Nanobody substitutions against the KEOPS complex subunit Pcc1 from Ferroplasma sp.

Target sequence: MFKVKLTLKKAEYLKYLEAIKPEVTETFGRSTVSLEEDDLNIYIIIEAPDPSSLRASISSITRVLNVTKKIMEENVW

Starting nanobody, numbered sequentially along the chain: QVQLVESGGGLVQAGGSLRLSCAASGSPWFEMDWGWYRQAPGKQRELVAAIFLYFIAPYADSVKGRFTLSRDNAKNTVYLQMNSLKPEDTAVYYCNVKSWGMYWGQGTQVTVSS

Predicted complex (target, then binder):
């Protein structure tokens, strides 16, 4: 079992996190992702059973944030 | 290796609807991120919609409220429901998958007549 906490500053990332939508269909069963926040930060919490699922989760999360930033800044991907 | 099969394109009148499908097949499956892109004649390819493991990215402004992306993991298939189609939506639509590599379908033509 792997547990990772990604810490994102609200000042930089809140607008991007508000723009993405949770995937409503159950898709994986191998890893879970949750969001927490305090006054200054947003935390993305990943619980993964193995290294392969952990890598996939981190990669997918970083890709969606990058794509969202590009879309909101009117850049092409 | 992943192979993508796109379907559902065609000719439709303005205001109509189409549903595109992209089915993935090949050797052992990895968790995948999916995207739909389009390219109109004389224009650059643009992202229309993308679905990731846990999240759906914002839709392109030009299609927001009209297009909906969904995924069926049991079938390894994503769908793009396109409603209220406009002549400006005329393009070749491409399915894209990212996992360890990046894979593209051959594209499906969507033509919207006025």
């Amino acid at each position: 079992m792997f547990k990772v906490k990604l810490t994102l500053k609200k000042a930089e990332y809140l607008k991007y996190l508000e723009a993405i939508k949770p995937e409503v269909t159950e898709t994986f069963g191998r890893s879970t992702v949750s969001l927490e926040e305090d006054d200054l930060n947003i935390y993305i919490i990943i619980e993964a059973p193995d290294p392969s699922s952990l890598r996939a989760s981190i990669s997918s999360i970083t890709r969606v944030l990058n794509v969202t930033k590009k879309i909101m800044e009117e850049n092409v991907w | 290796q992943v192979q993508l099969v796109e379907s559902g394109g065609g000719l439709v009148q303005a205001g109509g609807s189409l549903r595109l499908s992209c089915a993935a097949s090949g050797s052992p499956w990895f968790e995948m991120d999916w995207g739909w892109y389009r390219q109109a004649p004389g224009k650059q390819r643009e992202l229309v919609a993308a679905i990731f493991l846990y999240f759906i990215a914002p839709y392109a402004d030009s299609v927001k409220g009209r297009f909906t992306l969904s995924r069926d993991n049991a079938k390894n298939t994503v769908y793009l429901q396109m409603n209220s189609l406009k002549p400006e939506d005329t393009a070749v639509y491409y399915c894209n998958v990212k996992s360890w590599g990046m894979y593209w379908g051959q594209g499906t033509q969507v033509t919207v007549s006025s």

All structures and binding outcomes here come from computation, and none has been measured.

Q: The nanobody's Y54, in CDR2, packs against target F28, V33, S57 and I61, and hydrogen bonds to S57 and, backbone to backbone, to E23. Do the predictions advise against Y54->M?

A: Yes, predicted binding drops sharply, and the mutant finds no reliable pose. Flexible methionine probably cannot fill the site as a flat, rigid ring does.

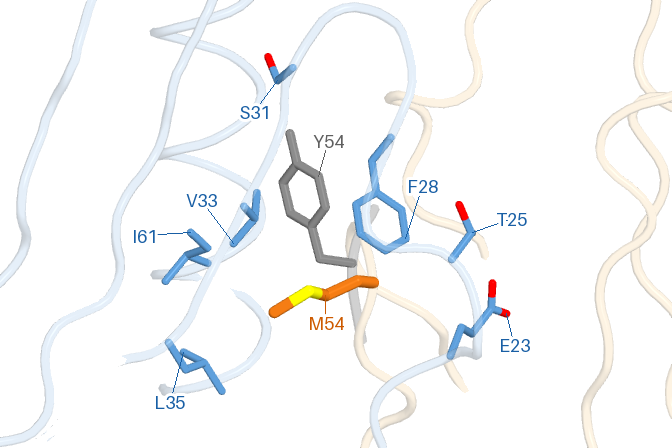
Y54->M near target E23, F28, V33 and I61, with the old side chain gray, the new one orange and target residues blue. Each close-up shows one of several predicted models, with close polar atoms joined by dashes; the text counts only contacts that most of the models share.

Q: Nanobody F52, in CDR2, lies against R63, V64 and V67 on a target helix. Is F52->I predicted to strengthen or weaken binding?

A: To weaken it greatly, leaving no dependable placement. Isoleucine is also hydrophobic, but is likely too short and branched to cover this stretch of helix.

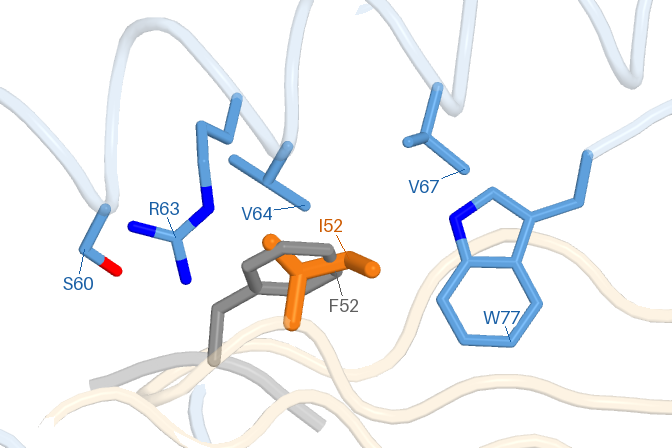
F52->I beside target R63, V64 and V67.

Q: Nanobody I51, in CDR2, rests against E23 in a target loop. Is I51->V a predicted gain or loss?

A: Seemingly a wash, so the parent sequence stays. Valine still reaches E23, suggesting that the extra carbon matters little. Contact with target F28 passes from the nanobody's Y54 to its F30.

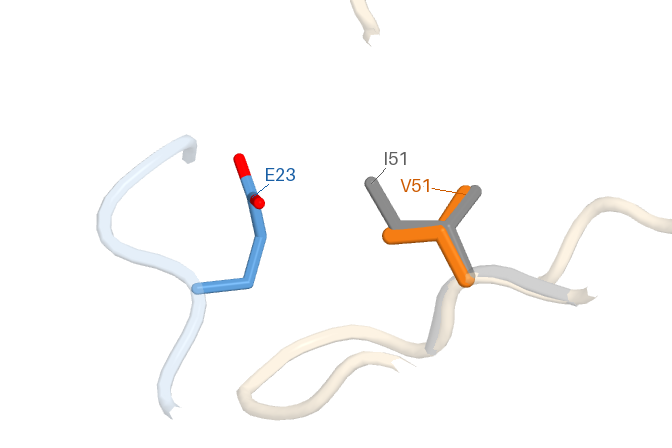
I51->V beside target E23.

Q: Can Y54->I, which replaces the nanobody ring lying against target F28, V33, S57 and I61, be expected to benefit binding?

A: No, it is modelled as detrimental. I54 keeps the backbone bond to target E23 and touches E26 and V33, but loses F28, S57 and I61. Other contacts shift too: nanobody E31 gains target R30's backbone and S53, while nanobody L47 leaves target I71. A branched side chain apparently seats the loop less well.

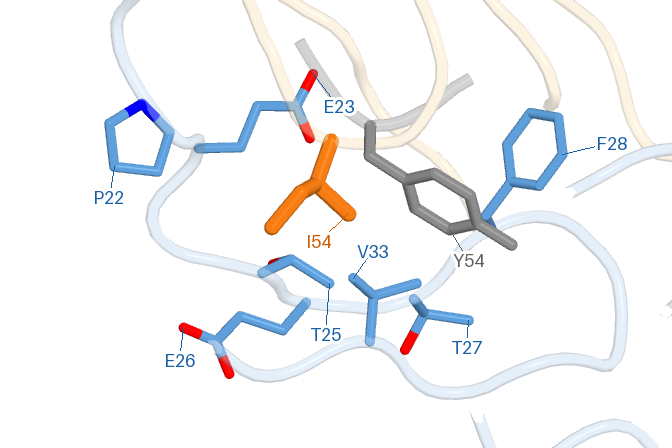
Y54->I among target E23, E26, F28 and V33.

Q: Nanobody P58, in CDR2, nestles against the helical target residues A19, T68 and I71. On the predictions, should P58->H be avoided?

A: Yes, computed binding falls steeply and no convincing pose emerges. Histidine may be too large and polar here, and it lacks proline's backbone restraint.

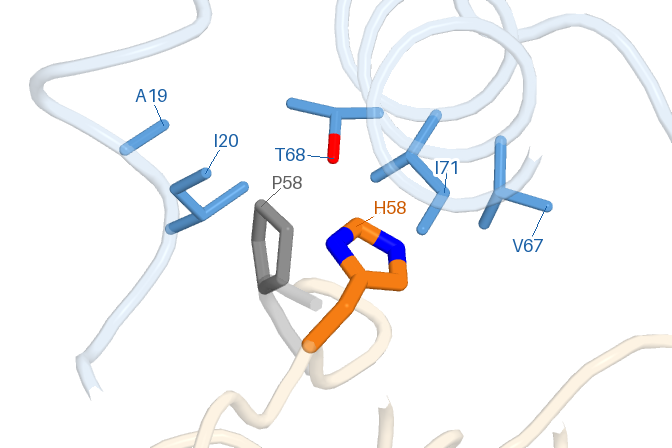
P58->H overlaid on the parent pose, near target A19, T68 and I71.

Q: Nanobody F30, in CDR1, has no consistent contact with the target. Is F30->W predicted to strengthen or weaken binding?

A: To strengthen it, and this mutant becomes the parent sequence. W30 packs against R30 in a target loop, plausibly because the larger indole can reach and lie along the arginine. Nanobody W29 now touches target F28. Nanobody E31 gives up its salt bridge to target R30 and its contact with A56, and hydrogen bonds to S52 instead.

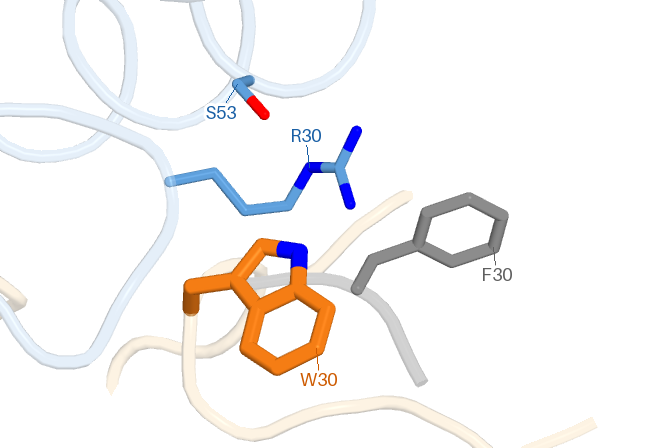
F30->W near target R30 and S53, with the earlier nanobody overlaid on the mutant's pose.

Q: With W30 in place, nanobody P58 still touches target A19, T68 and I71. Would you call P58->M a predicted gain or loss?

A: Seemingly a heavy loss, with no reliable pose. Methionine is nonpolar, so proline's compact shape or rigidity probably matters more than hydrophobicity alone.

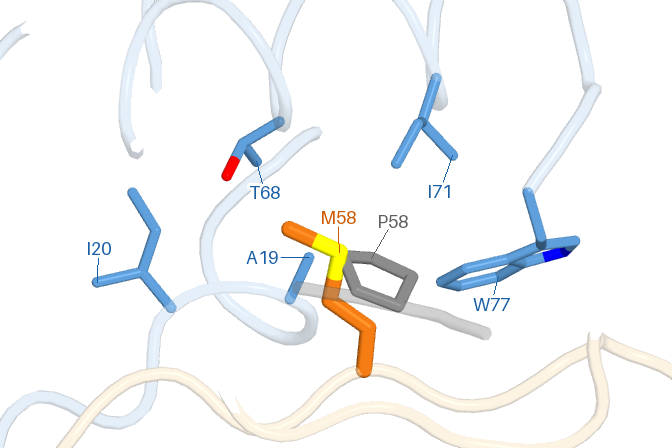
P58->M near target A19, T68 and I71.

Q: Nanobody Y54 now packs against target V33, S57 and I61, keeping its hydrogen bonds to S57 and E23. Can Y54->E be regarded as beneficial in the model?

A: No, it is predicted to be highly detrimental, and the nanobody has no settled placement. Glutamate removes the ring and would put a charge against the nonpolar V33 and I61, a likely extra cost.

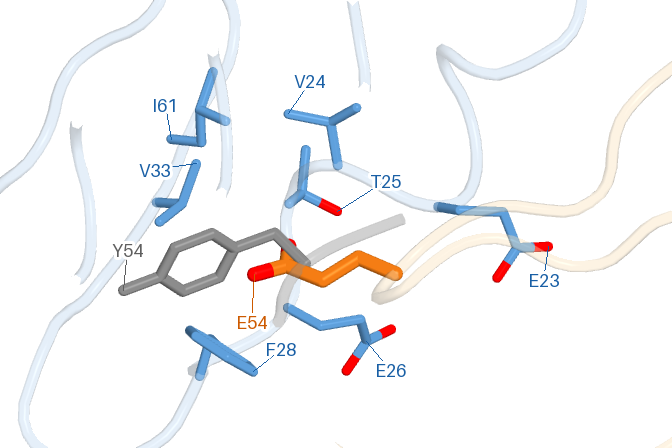
Y54->E among target E23, V33 and I61.

Q: Nanobody D33, in CDR1, touches and hydrogen bonds to target S60 and forms a salt bridge with R63 on the same helix. Do the predictions advise against D33->R?

A: Yes, expected binding drops sharply, with no trustworthy pose. Reversing the charge removes the salt bridge and probably adds repulsion from target R63.

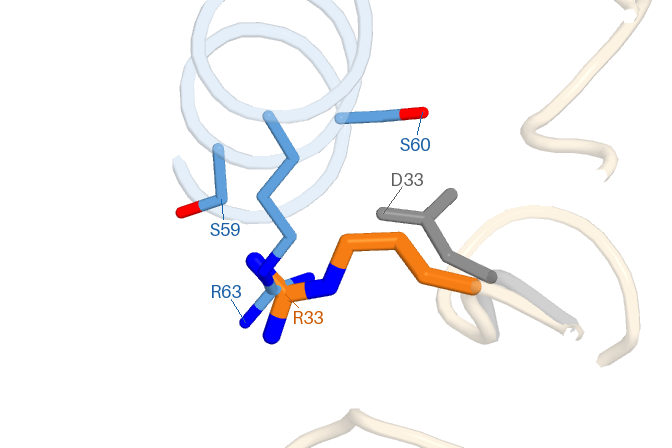
D33->R overlaid on the parent pose, near target S59, S60 and R63.

Q: Is Y54->L, at the nanobody position that meets target E23, V33, S57 and I61, predicted to strengthen or weaken binding?

A: To weaken it greatly. L54 keeps the backbone bond to target E23 and packs against F28, V33 and I61, but loses S57, while nanobody W29 loses target F28. Leucine may fit less snugly than a ring, though these contacts do not fully explain so large a drop.

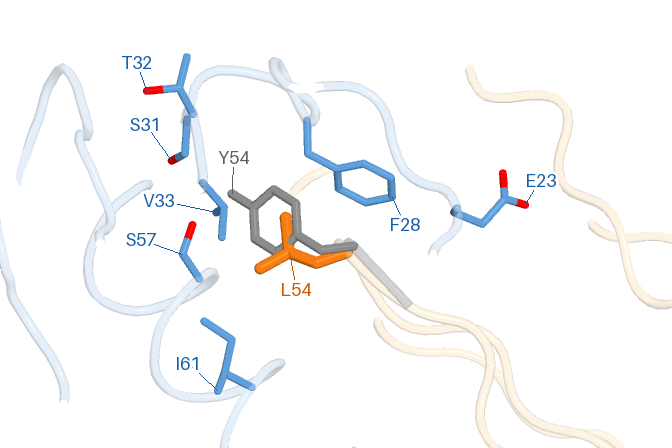
Y54->L among target E23, F28, V33, S57 and I61.

Q: Is Y54->A, which trims the nanobody side chain touching target V33, S57 and I61 to a methyl group, a predicted gain or loss?

A: Seemingly a large loss, and the model cannot place the mutant with confidence. Alanine presumably leaves the ring's space empty.

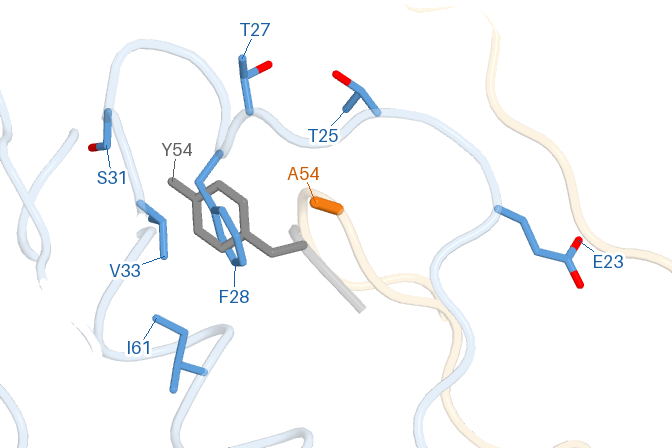
Y54->A among target E23, V33 and I61.

Q: Can F52->N be expected to benefit binding, where the nanobody's phenylalanine covers target R63, V64 and V67?

A: No, it is computed to be very harmful, and no stable placement appears. Small, polar asparagine is a poor partner for valines. Together with the isoleucine result, this suggests a need for a broad nonpolar face.

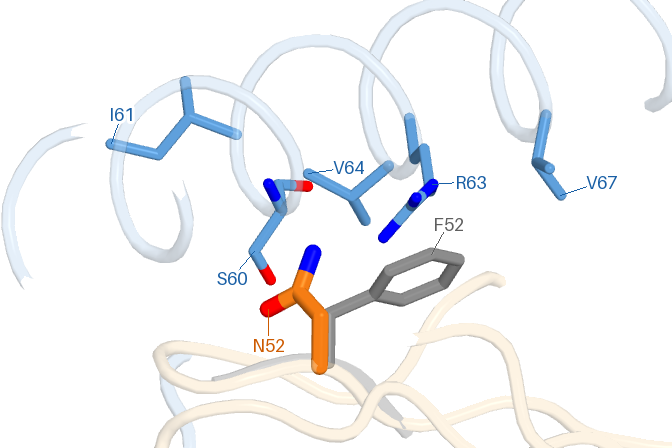
F52->N overlaid on the parent pose, near target R63, V64 and V67.

Q: Nanobody D33 pairs with target S60 and R63. On the predictions, should D33->F be avoided?

A: Yes, modelled binding falls steeply. The nanobody adopts a different pose, with F33 against target V67, T68 and I71. Phenylalanine can form neither the hydrogen bond nor the salt bridge, which likely help fix the original orientation.

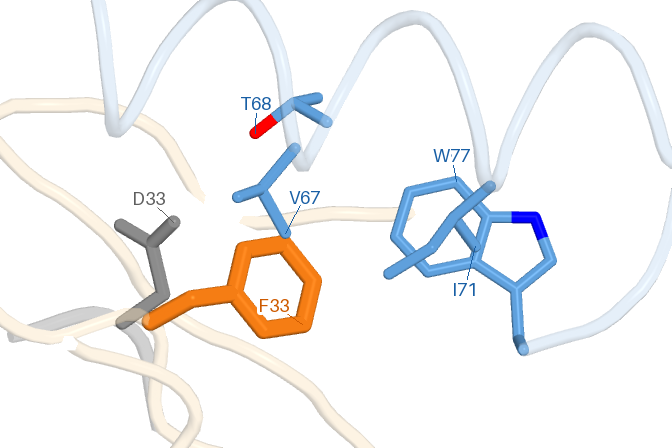
D33->F near target V67, T68 and I71, with the earlier nanobody overlaid on the mutant's pose.

Q: Nanobody Y54 packs against target V33, S57 and I61 and hydrogen bonds to S57 and E23. Is Y54->F predicted to strengthen or weaken binding?

A: To strengthen it, and this mutant, which retains W30, becomes the parent sequence. F54 keeps the packing and the backbone bond to target E23, and also touches S31. The hydrogen bond to S57 is gone, so the ring seems to be what counts. Burying the hydroxyl may have cost more than its bond repaid.

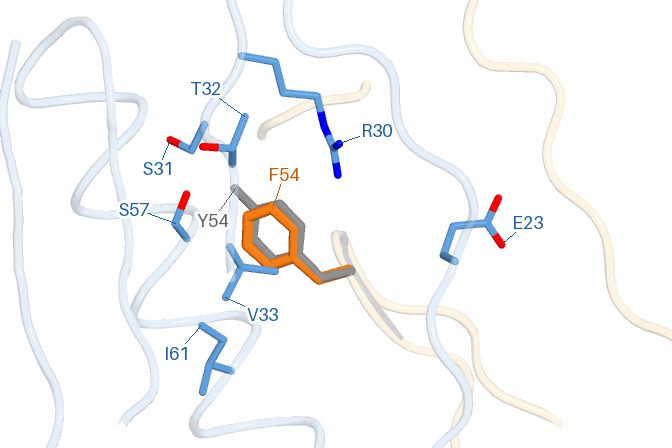
Y54->F among target E23, S31, V33, S57 and I61.

Q: In this parent sequence, nanobody P58 touches target A19 and T68. Would you call P58->G a predicted gain or loss?

A: Seemingly a severe loss, with no credible pose. Glycine removes the packing surface and frees the backbone. Since larger replacements also fare badly, proline's own shape appears important.

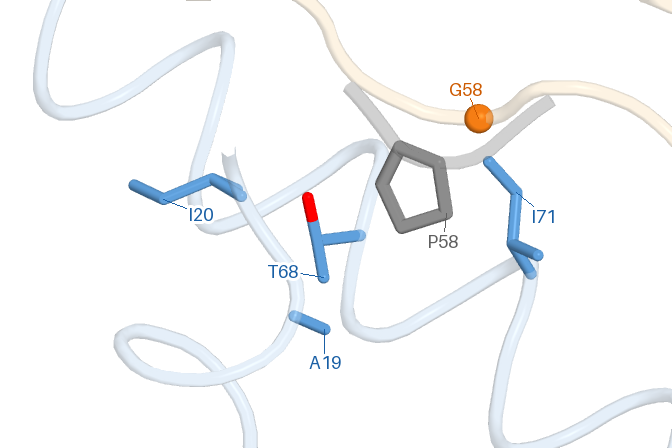
P58->G overlaid on the parent pose, near target A19, T68 and I71.

Q: Nanobody I56, in CDR2, forms a backbone-to-backbone hydrogen bond with K21 in a target loop. Can I56->L be regarded as beneficial in the model?

A: No, it is predicted to be inconsequential, and the parent sequence stays. L56 makes the same bond, which probably depends little on the side chain.

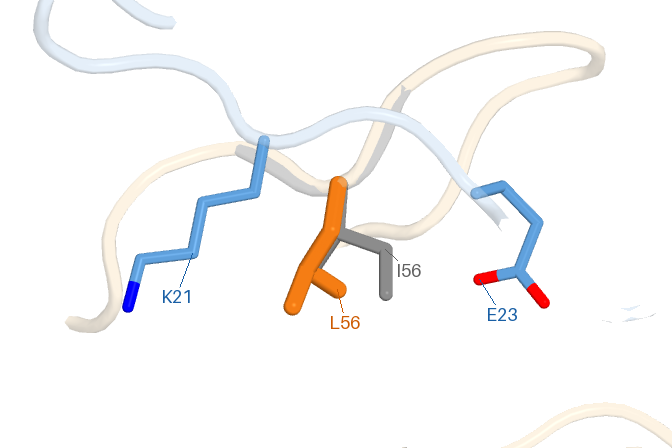
I56->L beside target K21 and E23.

The best design carries F30->W and Y54->F. Its predicted binding is far better than that of the starting nanobody, and its interface is modelled with moderate confidence.

Final sequence: QVQLVESGGGLVQAGGSLRLSCAASGSPWWEMDWGWYRQAPGKQRELVAAIFLFFIAPYADSVKGRFTLSRDNAKNTVYLQMNSLKPEDTAVYYCNVKSWGMYWGQGTQVTVSS

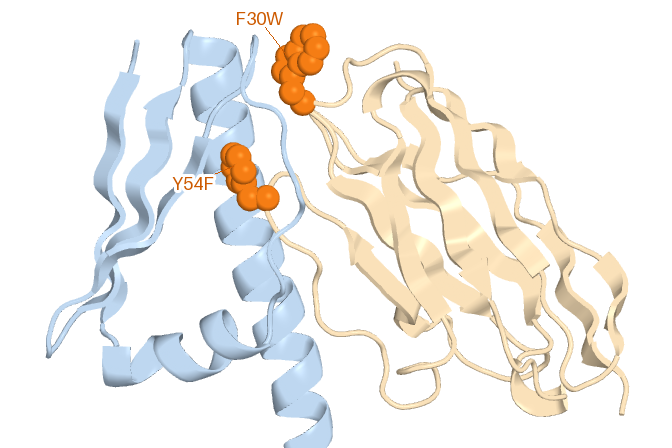
The final complex, with the target pale blue, the nanobody pale orange and the side chains that differ from the start as orange spheres.

For this target, the predictions favor an interface built around CDR2. Nanobody position 54 needs an aromatic ring against target V33, S57 and I61, preferably phenylalanine. Position 52 favors phenylalanine over target R63, V64 and V67, and position 58 favors proline against target A19 and T68. Backbone hydrogen bonds from nanobody positions 54 and 56 hold the target loop at E23 and K21. Nanobody L53 and F55 and the CDR3 contacts with target R55 and R63 also contribute to the modelled interface, but are untested.

In CDR1, the predictions favor aspartate at position 33, facing target S60 and R63, and tryptophan at position 30, against target R30. The conservative substitutions I51->V and I56->L are tolerated. They advise against nonaromatic residues at 52 or 54, replacing the proline at 58, and a positive or bulky nonpolar side chain at 33.